Interviewer: A tyrosine, one place from the end of the chain, marks this site on a TonB family protein from Gammaproteobacteria.

The target sequence is: MKFLIVFLMMSSILGCASTEKREAPKIAQKAAPFACKKPPQFPIAAIKKRIEGWVILEYSLDTEGYPFDMVVIDSSPEGYFEKTAIESMSSCRFKAPEDVVPGERLKFTLDFKYS

The starting minibinder, 63 residues long, is: GYVIVRRGDDYIVLPALLNAVQTIELDGERIYIVTRYLREGDEQRADVIVYFEDQVDEVVLVQ

Predicted complex (target, then binder):
Amino acid sequence: MKFLIVFLMMSSILGCASTEKREAPKIAQKAAPFACKKPPQFPIAAIKKRIEGWVILEYSLDTEGYPFDMVVIDSSPEGYFEKTAIESMSSCRFKAPEDVVPGERLKFTLDFKYS
Amino acid sequence: GYVIVRRGDDYIVLPALLNAVQTIELDGERIYIVTRYLREGDEQRADVIVYFEDQVDEVVLVQ
Repeated sequence: MKFLIVFLMMSSILGCASTEKREAPKIAQKAAPFACKKPPQFPIAAIKKRIEGWVILEYSLDTEGYPFDMVVIDSSPEGYFEKTAIESMSSCRFKAPEDVVPGERLKFTLDFKYS
Repeated sequence: GYVIVRRGDDYIVLPALLNAVQTIELDGERIYIVTRYLREGDEQRADVIVYFEDQVDEVVLVQ
């Protein structure tokens, strides 16, 4: 009994040591940008290391389709793409379906990748 | 609008609701950053894609 528990704990630790990339969850998204003033910048530090990743933003829209309270709610890897995602998508105007409730939190995903 | 990515006689056409193409130079290499705002079923996202100059001859944004 005790030896089985130790063996299972060791196996779990070894499995958890994996550094595989975490994939973005697939999220249904109600609103889409139709005009943006700033395209996302691909960070130079990421290009030099061939780092790819994703960012999920959360935001609300005012009555004119401008975003407010835009924040990163998830990203992988951390520390590369968050700032450029916020700066770019904050510069967009969005159109949302009529069933969007005022003040509703909306999500948007950016993927950063190589061809 | 759409983006045309050309290599030799081959073309890739990247249609999107909204597109942007940025060109940067890094260590003497030209790099194209193609942004596509996509609608596929229930998913709406932006893809930000790097093309290195040895992968493409030309990247053109067509409105």

Designer: All the structures and effects we discuss are model predictions, untested by experiment. Mutations are always in the binder, and each mutant is compared with the best design so far, the reference.

Interviewer: Binder R39, in strand 3, has no steady target contact, while F52, in strand 4, rests against target I47, R50 and Y114. Is binding worse or better with R39->E and F52->R?

Designer: Neither; predicted binding is about unchanged, so the reference stays. R52 gives up the aromatic packing and sits near the like-charged target R50. The contacts don't explain why that is tolerated.

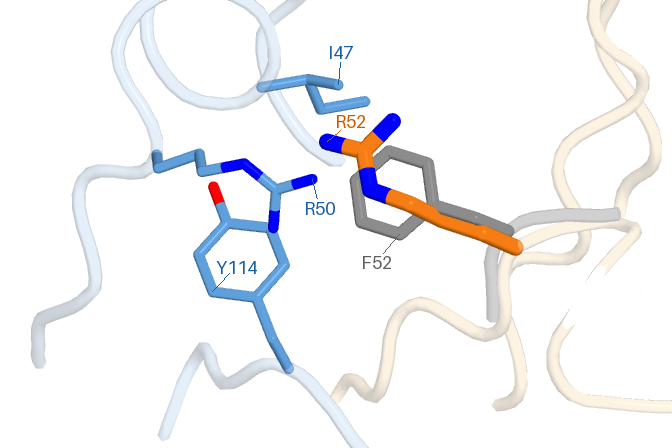
F52->R beside target I47, R50 and Y114, with the old side chain gray, the new one orange and target residues blue. These views use one predicted model apiece and draw its polar contacts as dashes; the discussion ignores those that don't recur across predictions.

Interviewer: L18, in binder strand 2, touches target A35 and C36. Does L18->I, with F52->A removing that same aromatic ring, bind more tightly or more loosely?

Designer: It is predicted to bind about as well. I18 shifts to target P33, F34 and A35, while A52 makes no lasting contact. The ring appears dispensable.

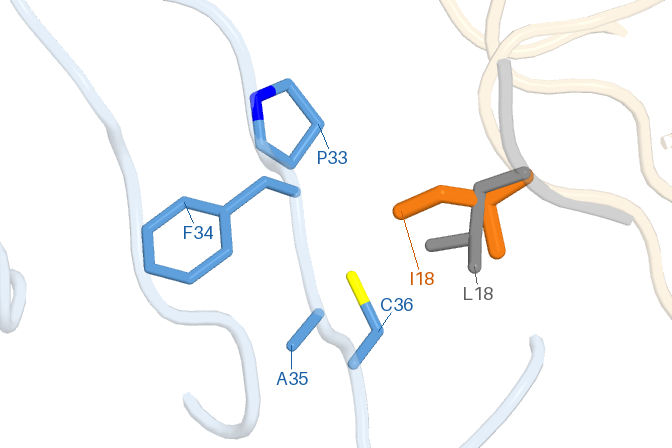
L18->I beside target P33, F34, A35 and C36.

Interviewer: Strand 4's V50 touches target F42 and Y114 and pairs its backbone with target K113 and S115. Does V50->K weaken or strengthen the grip?

Designer: It greatly weakens the predicted grip. Lysine keeps those neighbours and reaches target I47, but binder F52 loses target Y114. The likely cost is placing a charge among hydrophobic side chains.

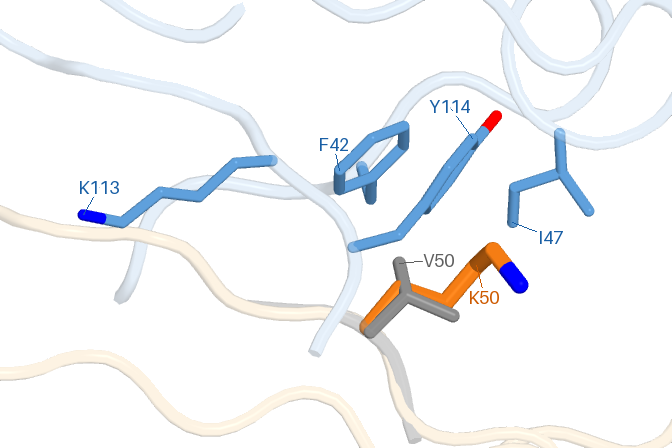
V50->K among target F42, I47, K113 and Y114.

Interviewer: Strand 4's Q44 touches target Q29 and A32, hydrogen-bonding to the former's backbone. Does Q44->V, with F52->R again replacing the ring, raise, lower or preserve binding?

Designer: It raises predicted binding, and both mutations enter the reference. V44 loses the hydrogen bond but adds target F108, while R52 again lies near target R50. Binder R45 loses its salt bridge to target D111. Since R52 brings no gain alongside E39, valine's nonpolar packing is a plausible cause, though it isn't isolated.

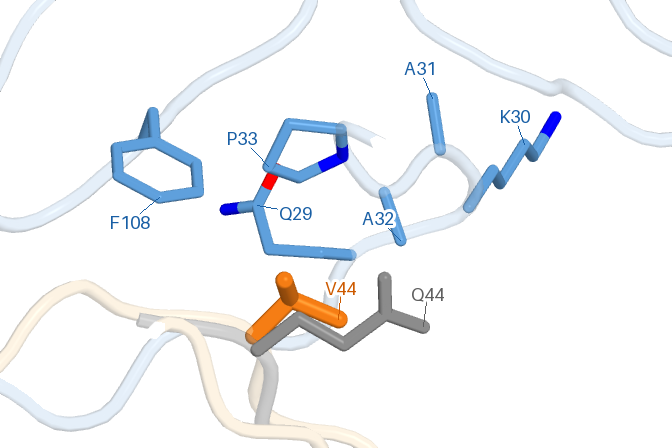
Q44->V near target Q29, A32 and F108.

Interviewer: Binder loop residue D42 touches target A28 and pairs with the backbone of target Q29. Strand 4's V48 sits against target P40 and F112, pairing with target D111 and K113. Is binding worse or better with D42->E and V48->H?

Designer: Far worse in the prediction, with no reliable bound arrangement to inspect. A bulky, polar histidine may fit poorly in valine's hydrophobic seat, but either mutation could be responsible.

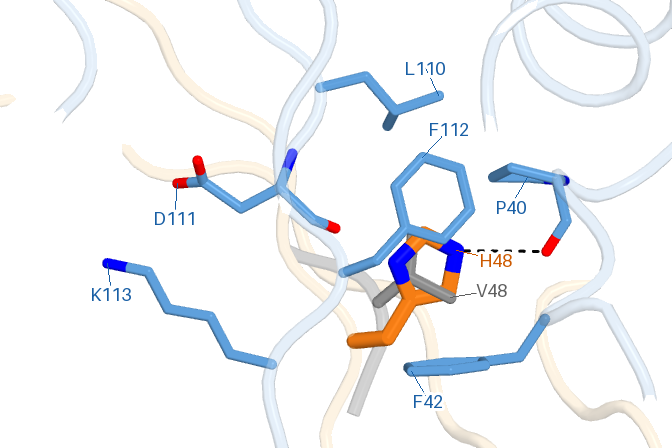
V48->H with target P40, F42, L110 and F112.

Interviewer: Strand 3's T35 touches target P40, as binder V48 does. Does a mutant with T35->I and V48->S bind more tightly or more loosely?

Designer: Much more loosely, the model predicts. I35 adds target P39, and S48 keeps its backbone pairing but loses target P40. Binder A20 loses target P39, and binder Q22 loses its hydrogen bonds to target P40 and Q41. Serine may underfill the site, or isoleucine may displace its neighbours.

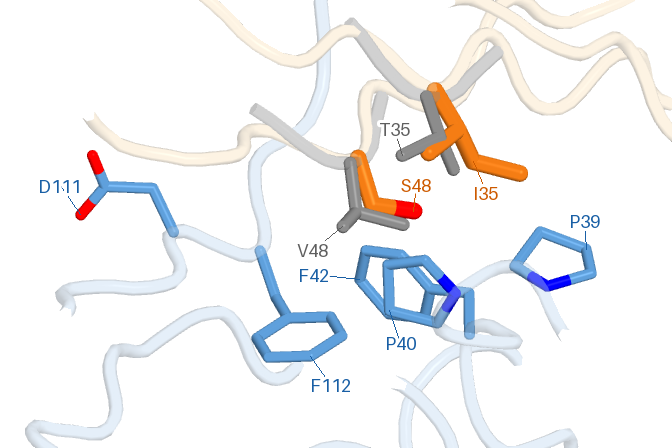
V48->S and T35->I near target P39, P40, F42 and F112.

Interviewer: In strand 4, R45 touches target T109 and lies near target K113. Its neighbour A46 nestles against target F108 and L110, pairing with the backbone of target T109 and D111. Do R45->L and A46->W weaken or strengthen the grip?

Designer: They sharply weaken the modelled grip. L45 has no steady contact. W46 reaches target P33, C36, M89 and F108, but loses the backbone bond to target T109, and binder L18, A20 and Y37 lose some packing. The large ring may wedge the chains apart, although arginine's removal could contribute.

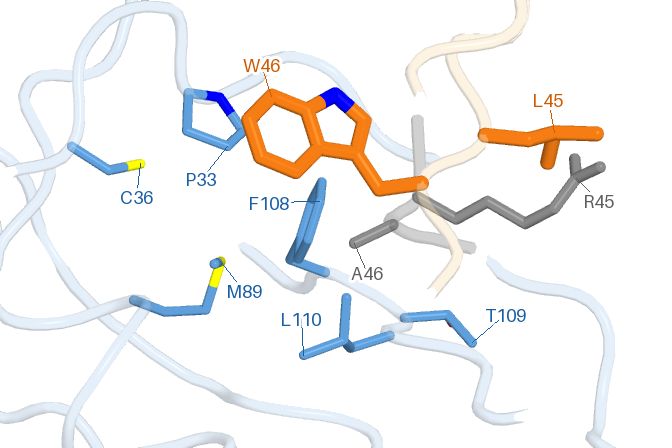
A46->W and R45->L near target P33, C36, M89, F108 and T109.

Interviewer: Strand 2's D10 and N19 make no consistent target contact. Do D10->K and N19->V raise, lower or preserve binding?

Designer: They raise computed binding, and both are carried forward. Neither new residue steadily touches the target, so contacts don't explain it. Valine's preference for strands, or the changed charge, might help the binder's own fold.

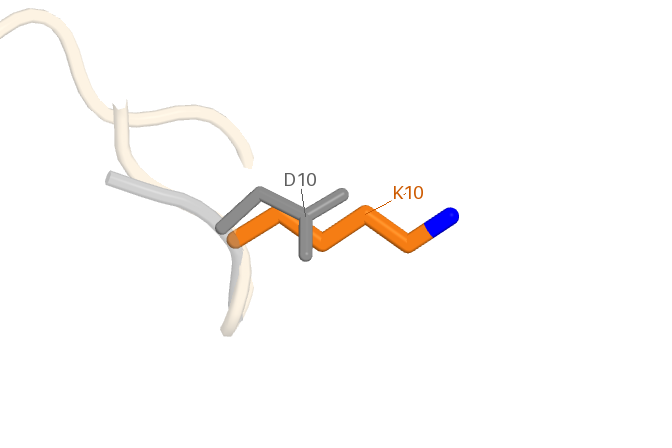
D10->K, with no target residue close enough to draw.

Interviewer: Binder R39 now just grazes target Q29 through A32. Is binding worse or better with R39->E alone?

Designer: Neither; the prediction is essentially unchanged, and R39 stays. Glutamate finds no steady partner, suggesting that charge matters little at this fringe.

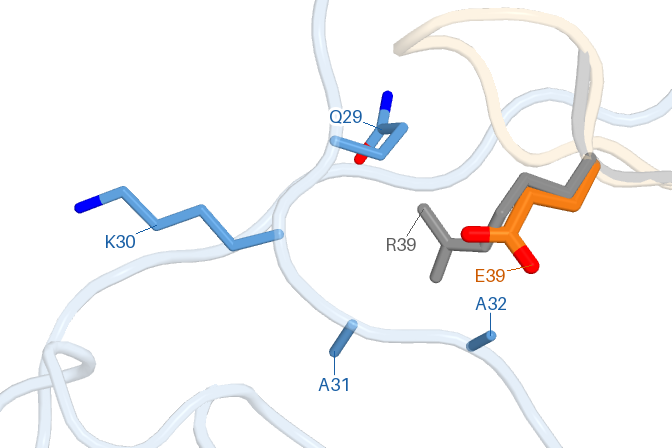
R39->E beside target Q29, K30, A31 and A32.

Interviewer: In strand 2, L18 now covers target P33, F34 and A35, and L26 leans on target I44, I47 and K48, in a helix. With L18->M and L26->E, is binding tighter or looser?

Designer: Expected binding is about the same, so neither is kept. M18 retains target P33 and F34. E26 exchanges its packing for a salt bridge with target K48, perhaps an even trade.

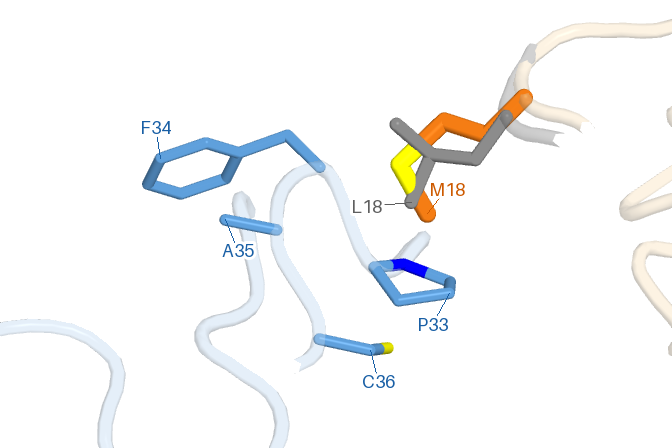
L18->M beside target P33, F34, A35 and C36.

Interviewer: Binder V48 rests on target P40 and F112, and binder R52 lies near target R50. Do V48->I and R52->F weaken or strengthen the grip?

Designer: Neither; the predicted grip holds, and the reference stands. I48 adds target F42 and L110, while F52 regains target I47, R50 and Y114. Isoleucine probably fits because it is branched and nonpolar like valine, yet the extra contacts bring no clear gain.

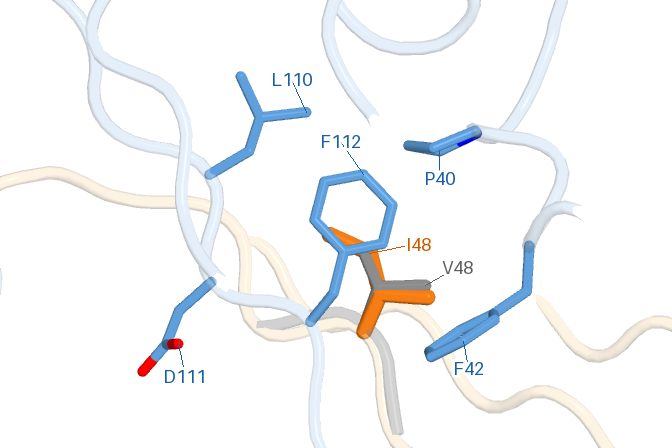
V48->I among target P40, F42, L110 and F112.

Interviewer: Binder K10 has no steady target partner, while V44 touches target Q29, A32 and F108. Do K10->D and V44->E raise, lower or preserve binding?

Designer: They lower predicted binding. E44 loses target F108 and binder D42 loses target A28, although binder E43 picks up target K26. A carboxylate probably suits the nonpolar patch less well than valine, but the reversal at position 10 may also matter.

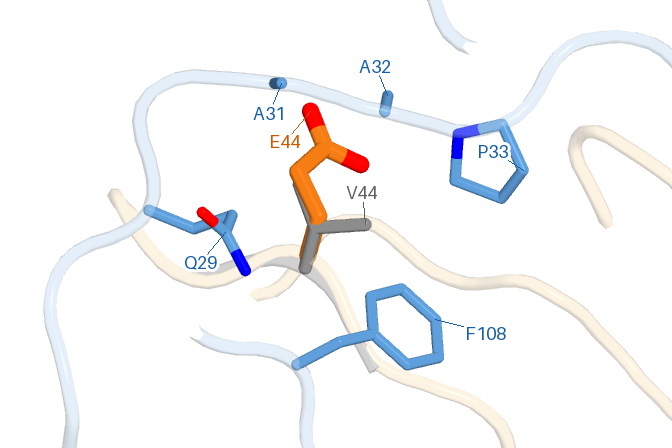
V44->E near target Q29, A32 and F108.

Interviewer: D9 lies in a binder loop without lasting target contact. Is binding worse or better with D9->N?

Designer: Neither, by the prediction, so D9 stays. Asparagine also makes no steady contact, which may be why removing the charge does so little.

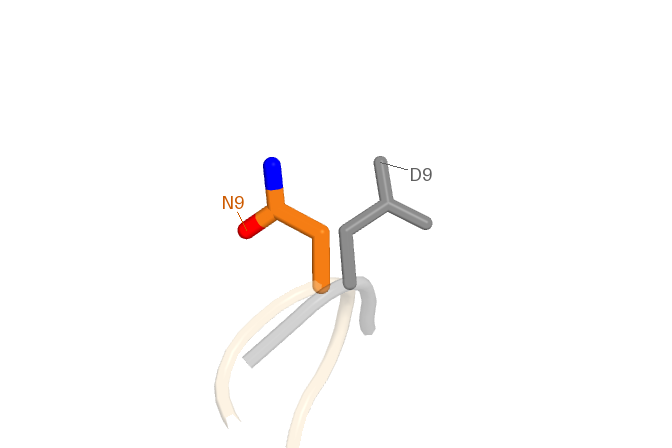
D9->N, with no target residue near enough to show.

Interviewer: Binder A46 tucks against target F108 and L110 within the paired strand. Does A46->K alone bind more tightly or more loosely?

Designer: Far more loosely, according to the model, which can't place the binder with confidence. Given the tryptophan mutant too, I infer that this position has little room beyond a methyl group. Burying lysine's charge would add to the cost.

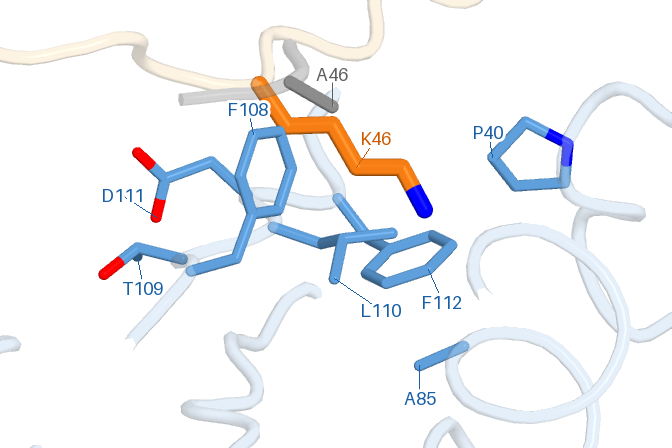
A46->K laid onto the earlier design's pose, near target P40, A85, F108, L110 and F112.

Interviewer: Binder L18 touches target P33, F34 and A35. Binder R45 touches target T109, lies near target K113 and now forms a salt bridge with target D111. Do L18->F and R45->H weaken or strengthen the grip?

Designer: The computed grip is essentially unchanged, and neither is adopted. F18 adds target C36, H45 keeps only target T109, and binder Y37 loses target P33. Position 18 seems accommodating and the salt bridge dispensable, though opposing effects could cancel.

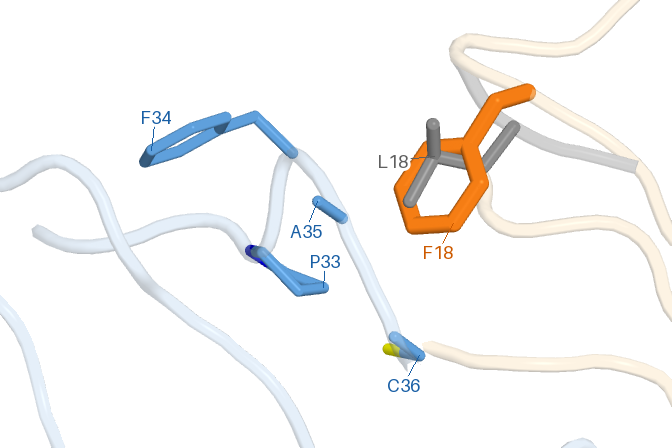
L18->F beside target P33, F34, A35 and C36.

Interviewer: Binder L26 still leans on target I44, I47 and K48. Does L26->E alone raise, lower or preserve binding?

Designer: It preserves predicted binding, and leucine stays. Glutamate again forms a salt bridge with target K48. This helix offers both nonpolar surface and positive charge, so either chemistry seems to serve.

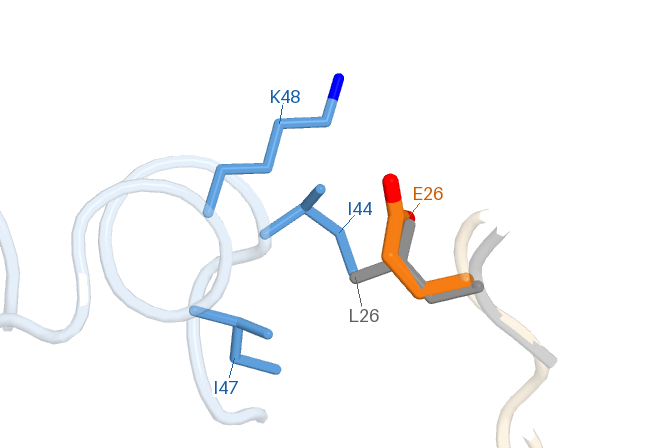
L26->E beside target I44, I47 and K48.

Interviewer: Strand 2's A16 has no steady target contact. Is binding worse or better with A16->G?

Designer: Better in the prediction, making this the reference. Glycine has no steady contact either, but binder Y37 gains target F108. Added backbone freedom might let the sheet settle differently, though that is conjecture.

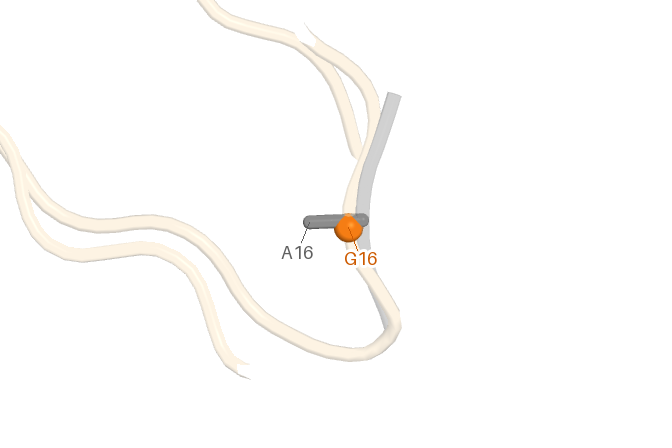
A16->G, with no target residue close enough to appear.

Interviewer: Which design is best overall?

Designer: The one carrying D10->K, A16->G, N19->V, Q44->V and F52->R. It is predicted to bind far better than the start, with a confidently modelled interface.

Its sequence is: GYVIVRRGDKYIVLPGLLVAVQTIELDGERIYIVTRYLREGDEVRADVIVYREDQVDEVVLVQ

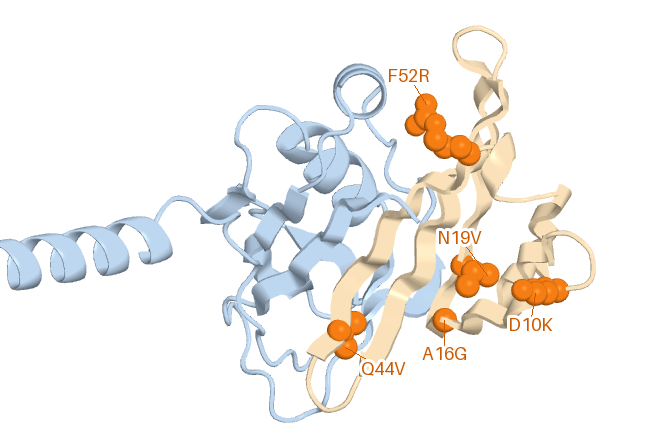
The whole final complex, with the target pale blue, the binder pale orange and side chains that differ from the start as orange spheres.

Interviewer: What does this target want from a binder?

Designer: The predictions favor a strand that pairs with the backbone of target T109, D111, K113 and S115 and presents compact, nonpolar side chains. That means alanine at binder 46 against target F108 and L110, valine or isoleucine at binder 48 against target P40 and F112, and valine at binder 50 against target F42 and Y114. Valine at binder 44 probably extends that row.

Around it, binder A20, Q22, I33 and T35 cover target P39 through F42, and binder Y37 meets target P33, C36, M89 and F108, though their individual importance is unexamined. The edges look permissive: binder 18 accepts several hydrophobic residues, 26 takes leucine or glutamate, and 52 needs no aromatic ring. The predictions also favor binder G16, and K10 with V19, despite their lack of direct contact.

They disfavor lysine at binder 46 or 50 and, on the evidence of paired mutations, bulk at 46, polar residues at 48 and negative charge at 44. Above all, they favor keeping the paired strand snug and its packing face nonpolar.